# Designing a minibinder for HypA

The target is the hydrogenase maturation factor HypA from a Nitrospinota bacterium. The site takes in a helix near its N-terminus, a strand near its C-terminus, and loops bearing aromatic side chains. The binder has 73 residues, with short strand segments followed by three helices.

Target sequence: MHELAVAQSMMAVVMENAAANNAKKITRIELVVGKLAGVVPDALRFCFETLKEETIAKDAALIIHEVAATAHCATCNLEREVGLYDYFCPTCEGPVFPKGGDELNVKDIEIE

Starting binder: GRIVRVSTTIEIDDEFPRLIREALRLAVADPELTRDEARELREAIERGPYLDEDEAIALLRRLIARLRARLAQ

The two are predicted to dock like this:
């Protein structure tokens, strides 16, 4: 499952950083997910809830910051938000190339 | 509690998103892109994940090859 692999990689990053900072408990994980990253936030959260058990993140909140992408259609001089698998101008139906929205990273953690 | 800046990217090696971005890059740059080619691209991108991703990947690869060949001339 795609989101499980993402959640596992996230947890590895988080645990490494917690250990480097002598954390006894992780209370918060802040994640940035672009809308074009191909990751469903609800599915990722479900996987996280399973993986956090029996770890120092057992009681941690997962905060997911979603980031939009935009695109410009030069033919129609149109700017718009683009979504997953939605890369075509609504007016001329021509393809557009997205800016941003491919983020997938752990921003911060809060520890005790 | 103490906040620790992590700023670390989670790496995913997914072929389909990579092919989509490459196809879009080539299509946007091609002044000879046809309506049929644009429709083919749209169908592969929008319908592939719900019906048959492997078929969508094959279509994207063929379209990418065609566009690369045309732009190289």
């Amino acid at each position: 499952m795609h989101e499980l692999a993402v959640a596992q990689s996230m947890m590895a990053v988080v645990m490494e950083n917690a250990a480097a900072n002598n954390a006894k408990k992780i209370t918060r994980i802040e994640l940035v997910v672009g809308k074009l990253a191909g990751v469903v936030p609800d599915a990722l959260r479900f996987c996280f809830e399973t993986l956090k058990e029996e770890t120092i993140a057992k009681d941690a909140a997962l905060i997911i910051h979603e980031v939009a992408a935009t695109a410009h259609c030069a033919t129609c001089n149109l700017e718009r938000e683009v979504g997953l698998y939605d890369y075509f101008c609504p007016t001329c139906e021509g393809p557009v190339f997205p800016k941003g929205g491919d983020e997938l990273n752990v921003k911060d953690i809060e520890i005790e | 509690g103490r906040i620790v800046r992590v700023s670390t990217t989670i790496e995913i090696d997914d072929e389909f998103p990579r092919l989509i971005r490459e196809a879009l890059r080539l299509a946007v740059a091609d002044p000879e892109l046809t309506r049929d080619e644009a429709r083919e691209l749209r169908e592969a991108i929008e319908r592939g994940p719900y019906l048959d991703e492997d078929e969508a990947i094959a279509l994207l690869r063929r379209l990418i090859a065609r566009l690369r060949a045309r732009l190289a001339q």

All structures and outcomes here are computed predictions of the interface, not measurements. Each variant changes the running best binder and is compared with it.

## The binder's helices and N-terminal segment

How does Ile45→Phe, in the binder's second helix, fare? It is predicted to bind worse. Ile45 lies against the target's Tyr85, Tyr87 and Phe88, while Phe keeps only Tyr87, and binder Pro49 also loses Tyr85. A branched aliphatic chain seems to fit among these rings better than another ring.

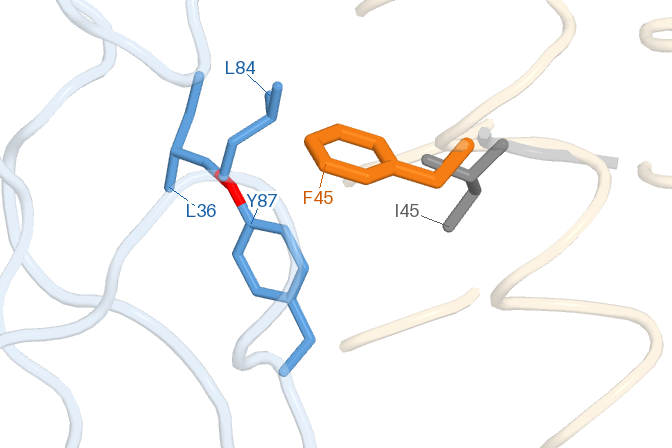
Ile45→Phe near target Leu36, Leu84 and Tyr87, with the old binder overlaid on the new pose, the old side chain gray, the new one orange and target residues blue. Throughout, dashed lines are the polar contacts of just the one model drawn; the description keeps to bonds found in a majority of the models.

What happens with Leu24→Tyr in the first helix? The variant ranks lower. Tyr keeps leucine's contact with target Tyr87 and adds Pro98, but binder Ile20 loses Tyr87 and Ala27 loses Pro95. The larger ring may push its neighbors away from the target.

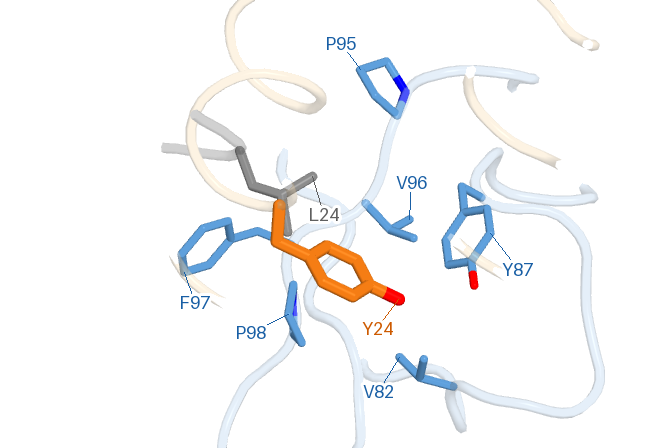
Leu24→Tyr with target Tyr87 and Pro95 through Pro98.

What about Arg2→Tyr/Ile10→Met/Phe16→Trp, spanning the first strand, a loop and the first helix? Binding is predicted to be weaker. Met10 spreads further than Ile, adding target Val6, Ser9 and Asn105. However, Tyr2 hydrogen-bonds only to the backbone of target Asn21, where Arg also reaches the side chain. Position 16 stays peripheral, grazing target Gly38 instead of Tyr85. No single change can be blamed.

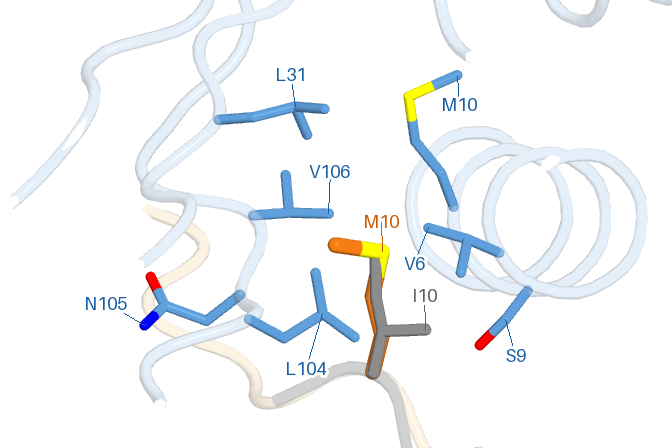
Ile10→Met among target Val6, Ser9, Met10 and Leu104 through Val106.

How does Ile3→Leu/Leu24→Gly/Arg42→Lys compare? It ranks below the running best. Leu3 keeps target Asp108 but loses Glu110, Gly24 has no side chain to offer Tyr87, and Lys42 gives up arginine's contact with Phe88. Poorer coverage of the aromatic rings is a plausible cause, though the changes are not separated.

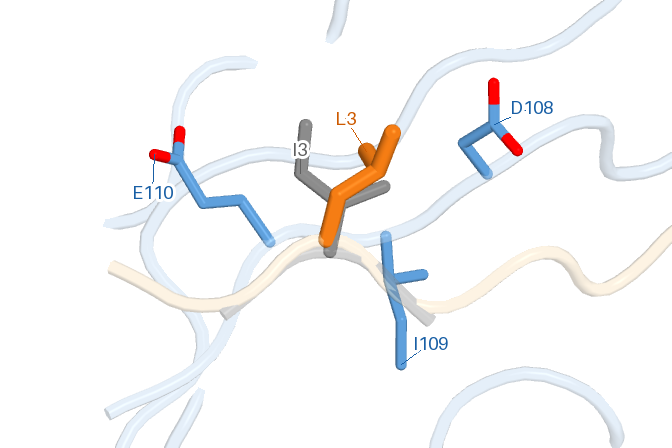
Ile3→Leu beside target Asp108, Ile109 and Glu110.

What does Ile3→Thr do by itself in the first strand? It is predicted to bind better and becomes the running best. Thr stays against target Asp108, while the contact with Glu110 and binder Gly1's hydrogen bond to that residue disappear. Those losses do not explain a gain, but a small polar residue that favors strands may suit these acidic surroundings.

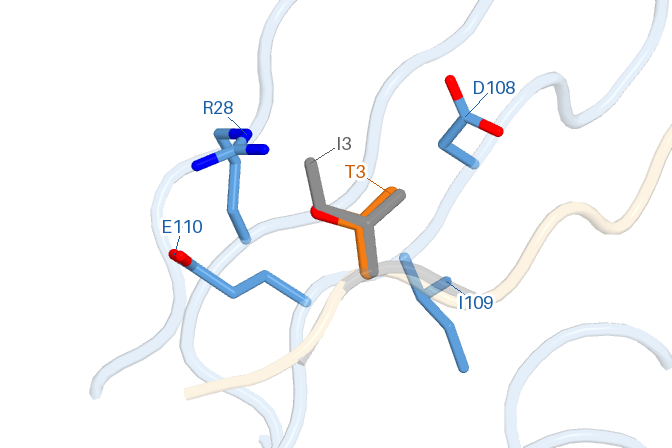
Ile3→Thr with target Arg28, Asp108, Ile109 and Glu110.

What follows from Glu11→Gln/Ile20→Val/Leu24→Phe, in a loop and the first helix? Predicted binding is far worse. Phe24 adds target Pro95 and Pro98 to its Tyr87 contact, yet the shorter Val20 loses Tyr85, and binder Ile45 loses Phe88. Gln11 only brushes target Ser9. As with Tyr24, a ring's wider reach comes with losses nearby, although the other changes may contribute.

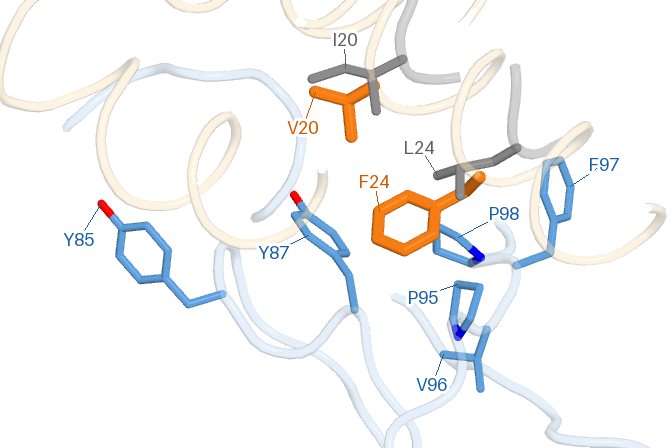
Leu24→Phe and Ile20→Val with target Tyr85, Tyr87 and Pro95 through Pro98.

How does Arg70→Ser, in the third helix, turn out? It ranks far lower. Neither residue touches the target consistently, so local contacts give no explanation. Elsewhere, binder Arg21 loses target Phe97 and Val28 loses Pro95. Serine favors helices less than arginine does, so an indirect effect on the fold is possible.

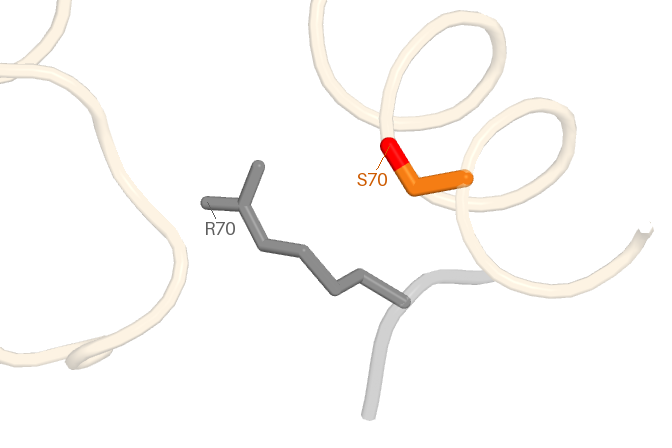
Arg70→Ser, with the old binder overlaid on the new pose and no target residue near enough to draw.

What is the effect of Thr8→Ala/Asp14→Asn/Ala27→Trp, across the second strand, a loop and the first helix? The variant is predicted to bind far more weakly. Ala8 keeps its backbone pairing with target Val106 but no longer reaches Val13, and Asn14 lacks aspartate's hydrogen bond to His2. Trp27 trades target Pro95 for Phe97, Pro98 and a hydrogen bond to the Val96 backbone, while binder Arg21 and Arg25 lose Phe97. Any of these could contribute.

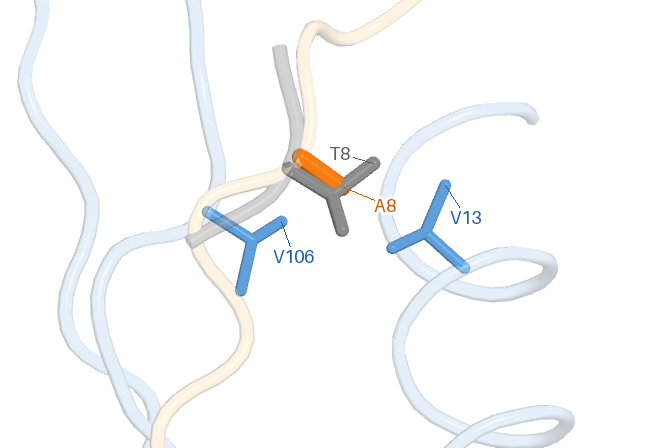
Thr8→Ala beside target Val13 and Val106.

How does Val4→Thr/Pro17→Leu/Glu53→Arg, in the first strand and the first and third helices, fare? It is predicted to bind more tightly, and all three changes join Thr3 in the running best. Thr4 preserves valine's contacts with target Asn21 and Ile111, and its hydroxyl allows a hydrogen bond to Asn17, which the backbone of binder Arg5 now also engages. Leu17 rests against target Tyr85, where proline had no steady contact, and Arg53 skims the same ring. Both the polar and the hydrophobic additions look useful, but the credit belongs to the group.

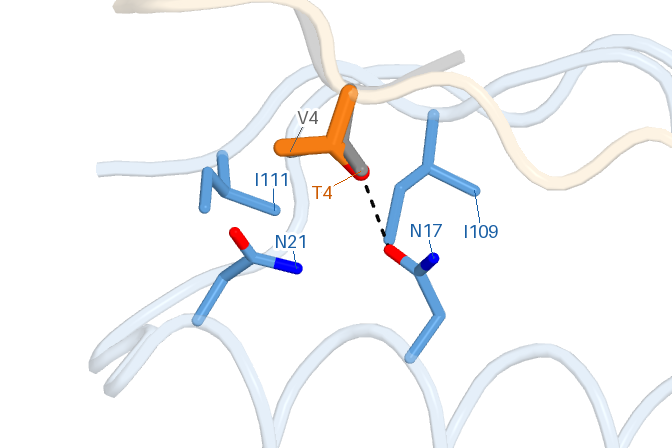
Val4→Thr with target Asn17, Asn21, Ile109 and Ile111.

## Along the target's strand

What does Thr9→Arg do in the binder's second strand? The ranking is about the same. Thr only grazes target Leu104 and Asn105, whereas Arg hydrogen-bonds to the backbone of Asp102. Such a bond may do little more than replace one to water. Thr9 stays.

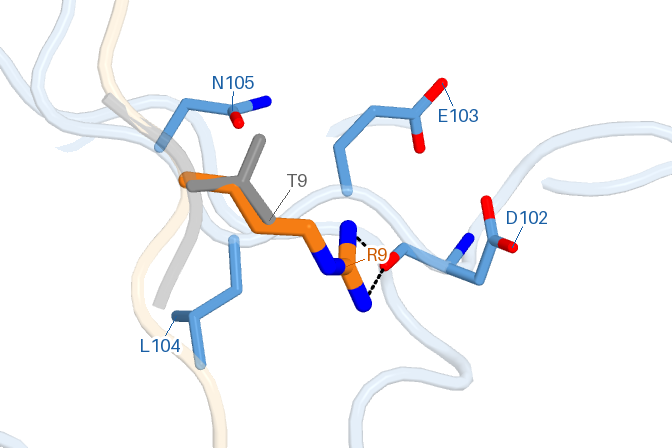
Thr9→Arg beside target Asp102 through Asn105.

What about Ile12→Pro in the following loop? Predicted binding hardly moves, and Ile12 is retained. Pro keeps target Leu104 but gives up His2 and Val6. Either these contacts matter little or a stiffer loop makes up for them.

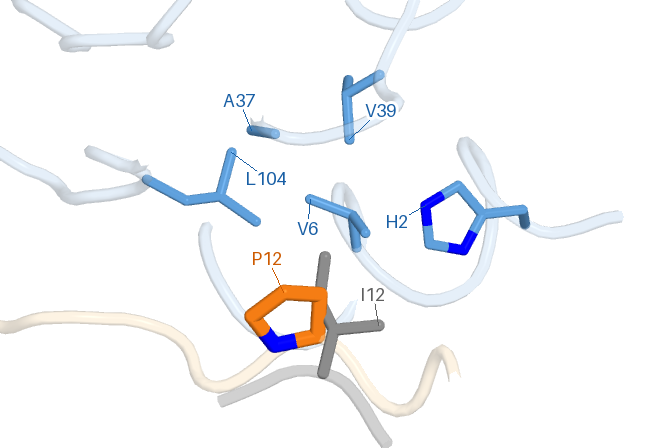
Ile12→Pro with target His2, Val6, Ala37, Val39 and Leu104.

How does Arg2→Val/Arg5→Asn/Thr9→Arg, across both strands, compare? It ranks level with the running best and is not adopted. Val2 loses the hydrogen bond to target Asn21 and the side-chain contact with Ile111, but still pairs with the Ile111 backbone. Asn5 keeps the backbone bond to target Asn17, and Arg9 again reaches Asp102. The preserved backbone bonds may account for this tolerance.

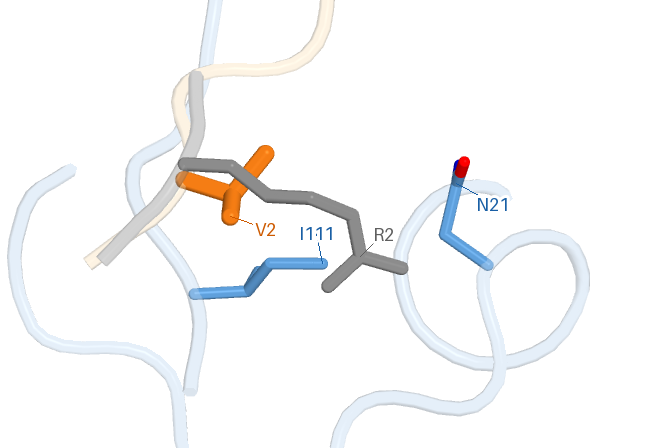
Arg2→Val beside target Asn21 and Ile111.

What happens with Thr8→Pro in the second strand? It is predicted to bind worse. Thr touches target Val13 and pairs with the Val106 backbone, while Pro merely brushes Asn105. Binder Ser7 also loses its backbone bonds to Val106 and Lys107. Proline has no amide hydrogen and restricts the backbone, which probably breaks the strand pairing.

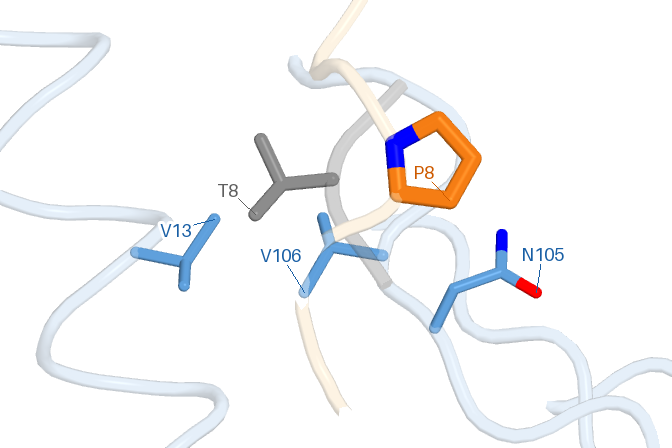
Thr8→Pro with target Val13, Asn105 and Val106.

And Ser7→Glu, next door? The ranking is essentially unchanged, so Ser7 remains. Both residues pair with target Val106 and Lys107 through the backbone. Glutamate forms no salt bridge to the lysine, suggesting that this position contributes mainly through its main chain.

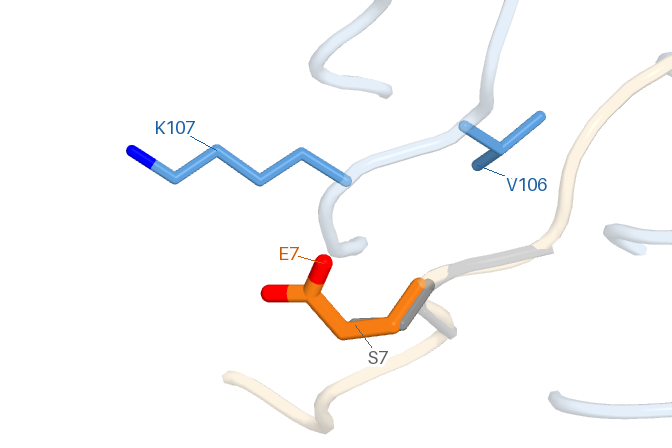
Ser7→Glu beside target Val106 and Lys107.

How does Thr8→Pro/Glu11→Gly/Arg35→Pro, in the second strand, a loop and the second helix, turn out? It ranks lower. Positions 11 and 35 have no lasting target contact before or after. Pro8 again loses target Val13 and Val106, and binder Ser7 comes unpaired. Since Pro8 alone also lowers the ranking, it could be enough to explain this result.

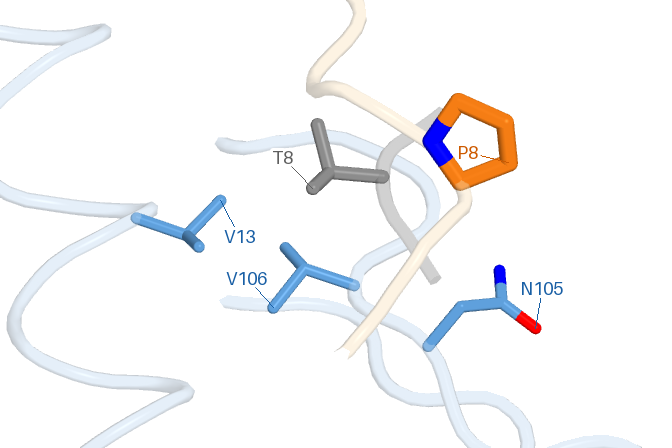
Thr8→Pro shown against target Val13, Asn105 and Val106.

## The first strand and the helical face

What comes of Thr3→Ile/Asp14→Ala/Leu41→Asn, in the first strand, a loop and the second helix? It is predicted to bind far worse. In the running best, Thr3 now hydrogen-bonds to target Arg28, Asp14 lightly touches His2, and Leu41 lies against Phe88. The variant cannot be placed reliably, so its contacts are unknown. Putting polar Asn beside Phe88 is one possible cause.

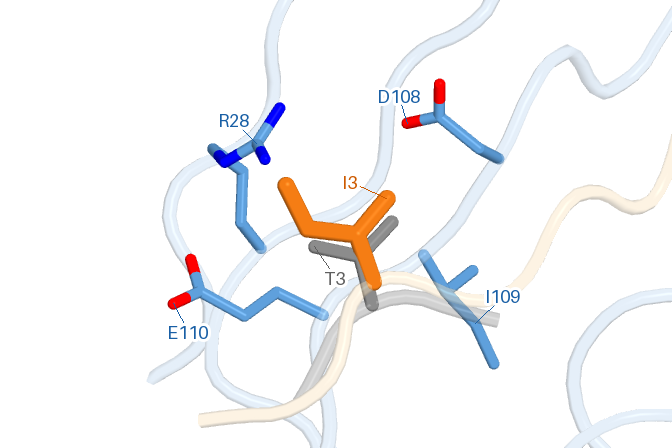
Thr3→Ile with target Arg28, Asp108, Ile109 and Glu110.

What does Arg5→Asn do alone in the first strand? Predicted binding stays about the same, and Arg5 is kept. The hydrogen bond to target Asn17 comes from the binder's backbone, so either residue can supply it.

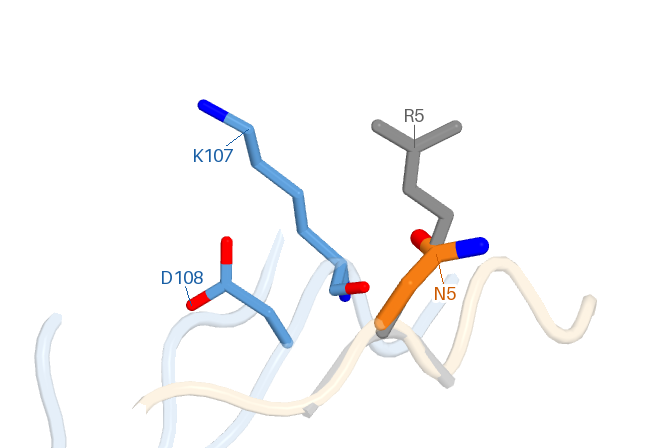
Arg5→Asn near target Lys107 and Asp108.

How does Leu24→Phe fare alone in the first helix? It ranks far lower. Leu sits against target Tyr87, but with Phe the model finds no dependable binding arrangement. Taken with the Tyr and Gly variants, this suggests that the spot suits a medium-sized aliphatic side chain.

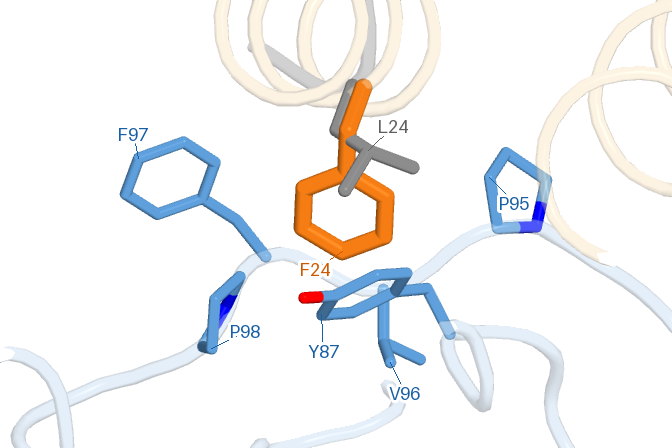
Leu24→Phe, with the variant overlaid on the earlier design's pose, near target Tyr87 and Pro95 through Pro98.

What is the effect of Thr3→Ile alone in the first strand? It ranks about the same, and Thr3 stays. Ile loses the hydrogen bond to target Arg28, keeps Asp108 and regains Glu110. Threonine's earlier advantage therefore seems to depend on the rest of the sequence. The result also points to Ala14, Asn41 or the combination as the cause of the large drop when all three changed.

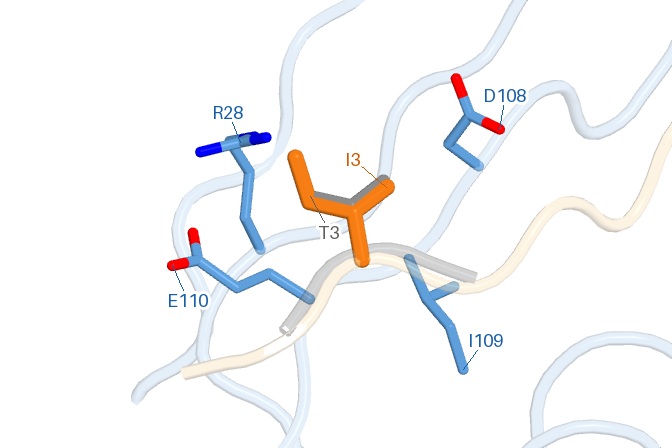
Thr3→Ile beside target Arg28 and Asp108 through Glu110.

## The complete interface

The best design overall carries Ile3→Thr/Val4→Thr/Pro17→Leu/Glu53→Arg. It is predicted to bind far better than the start, and its interface is modelled with confidence.

Final binder: GRTTRVSTTIEIDDEFLRLIREALRLAVADPELTRDEARELREAIERGPYLDRDEAIALLRRLIARLRARLAQ

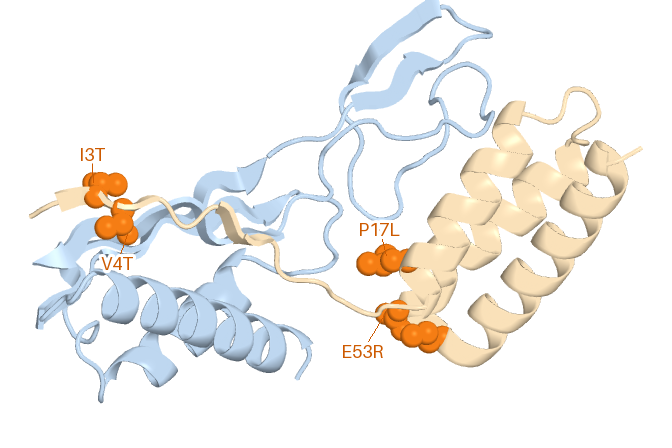
The final complex, with the target pale blue, the binder pale orange and side chains that differ from the start as orange spheres.

## What HypA wants from a binder

The predictions favor an extended binder segment whose backbone pairs with the target from Leu104 to Ile111. Position 8 should keep that pairing, with Thr also reaching target Val13, and proline there should be avoided. Thr suits positions 3 and 4, near target Arg28 and Asn17, although Ile can do as well at 3 and Thr4 is supported only as part of a group. Ile10 supplies hydrophobic contact with target Met10 and Leu104. Positions 5, 7, 9 and 12 tolerate the replacements tried.

Against target Tyr85, Tyr87 and Phe88, the predictions favor aliphatic side chains. The evidence is clearest for binder Leu24 and Ile45, where aromatic replacements rank lower, and comes only from grouped changes for Leu17, Ile20 and Leu41. In the best design, binder Arg21 and Arg25 cover target Phe97, while Ala27, Val28 and Leu33 meet Pro95. Extra contacts from a bulky residue are a poor guide when its neighbors lose theirs, and even Arg70, away from the interface, is best kept.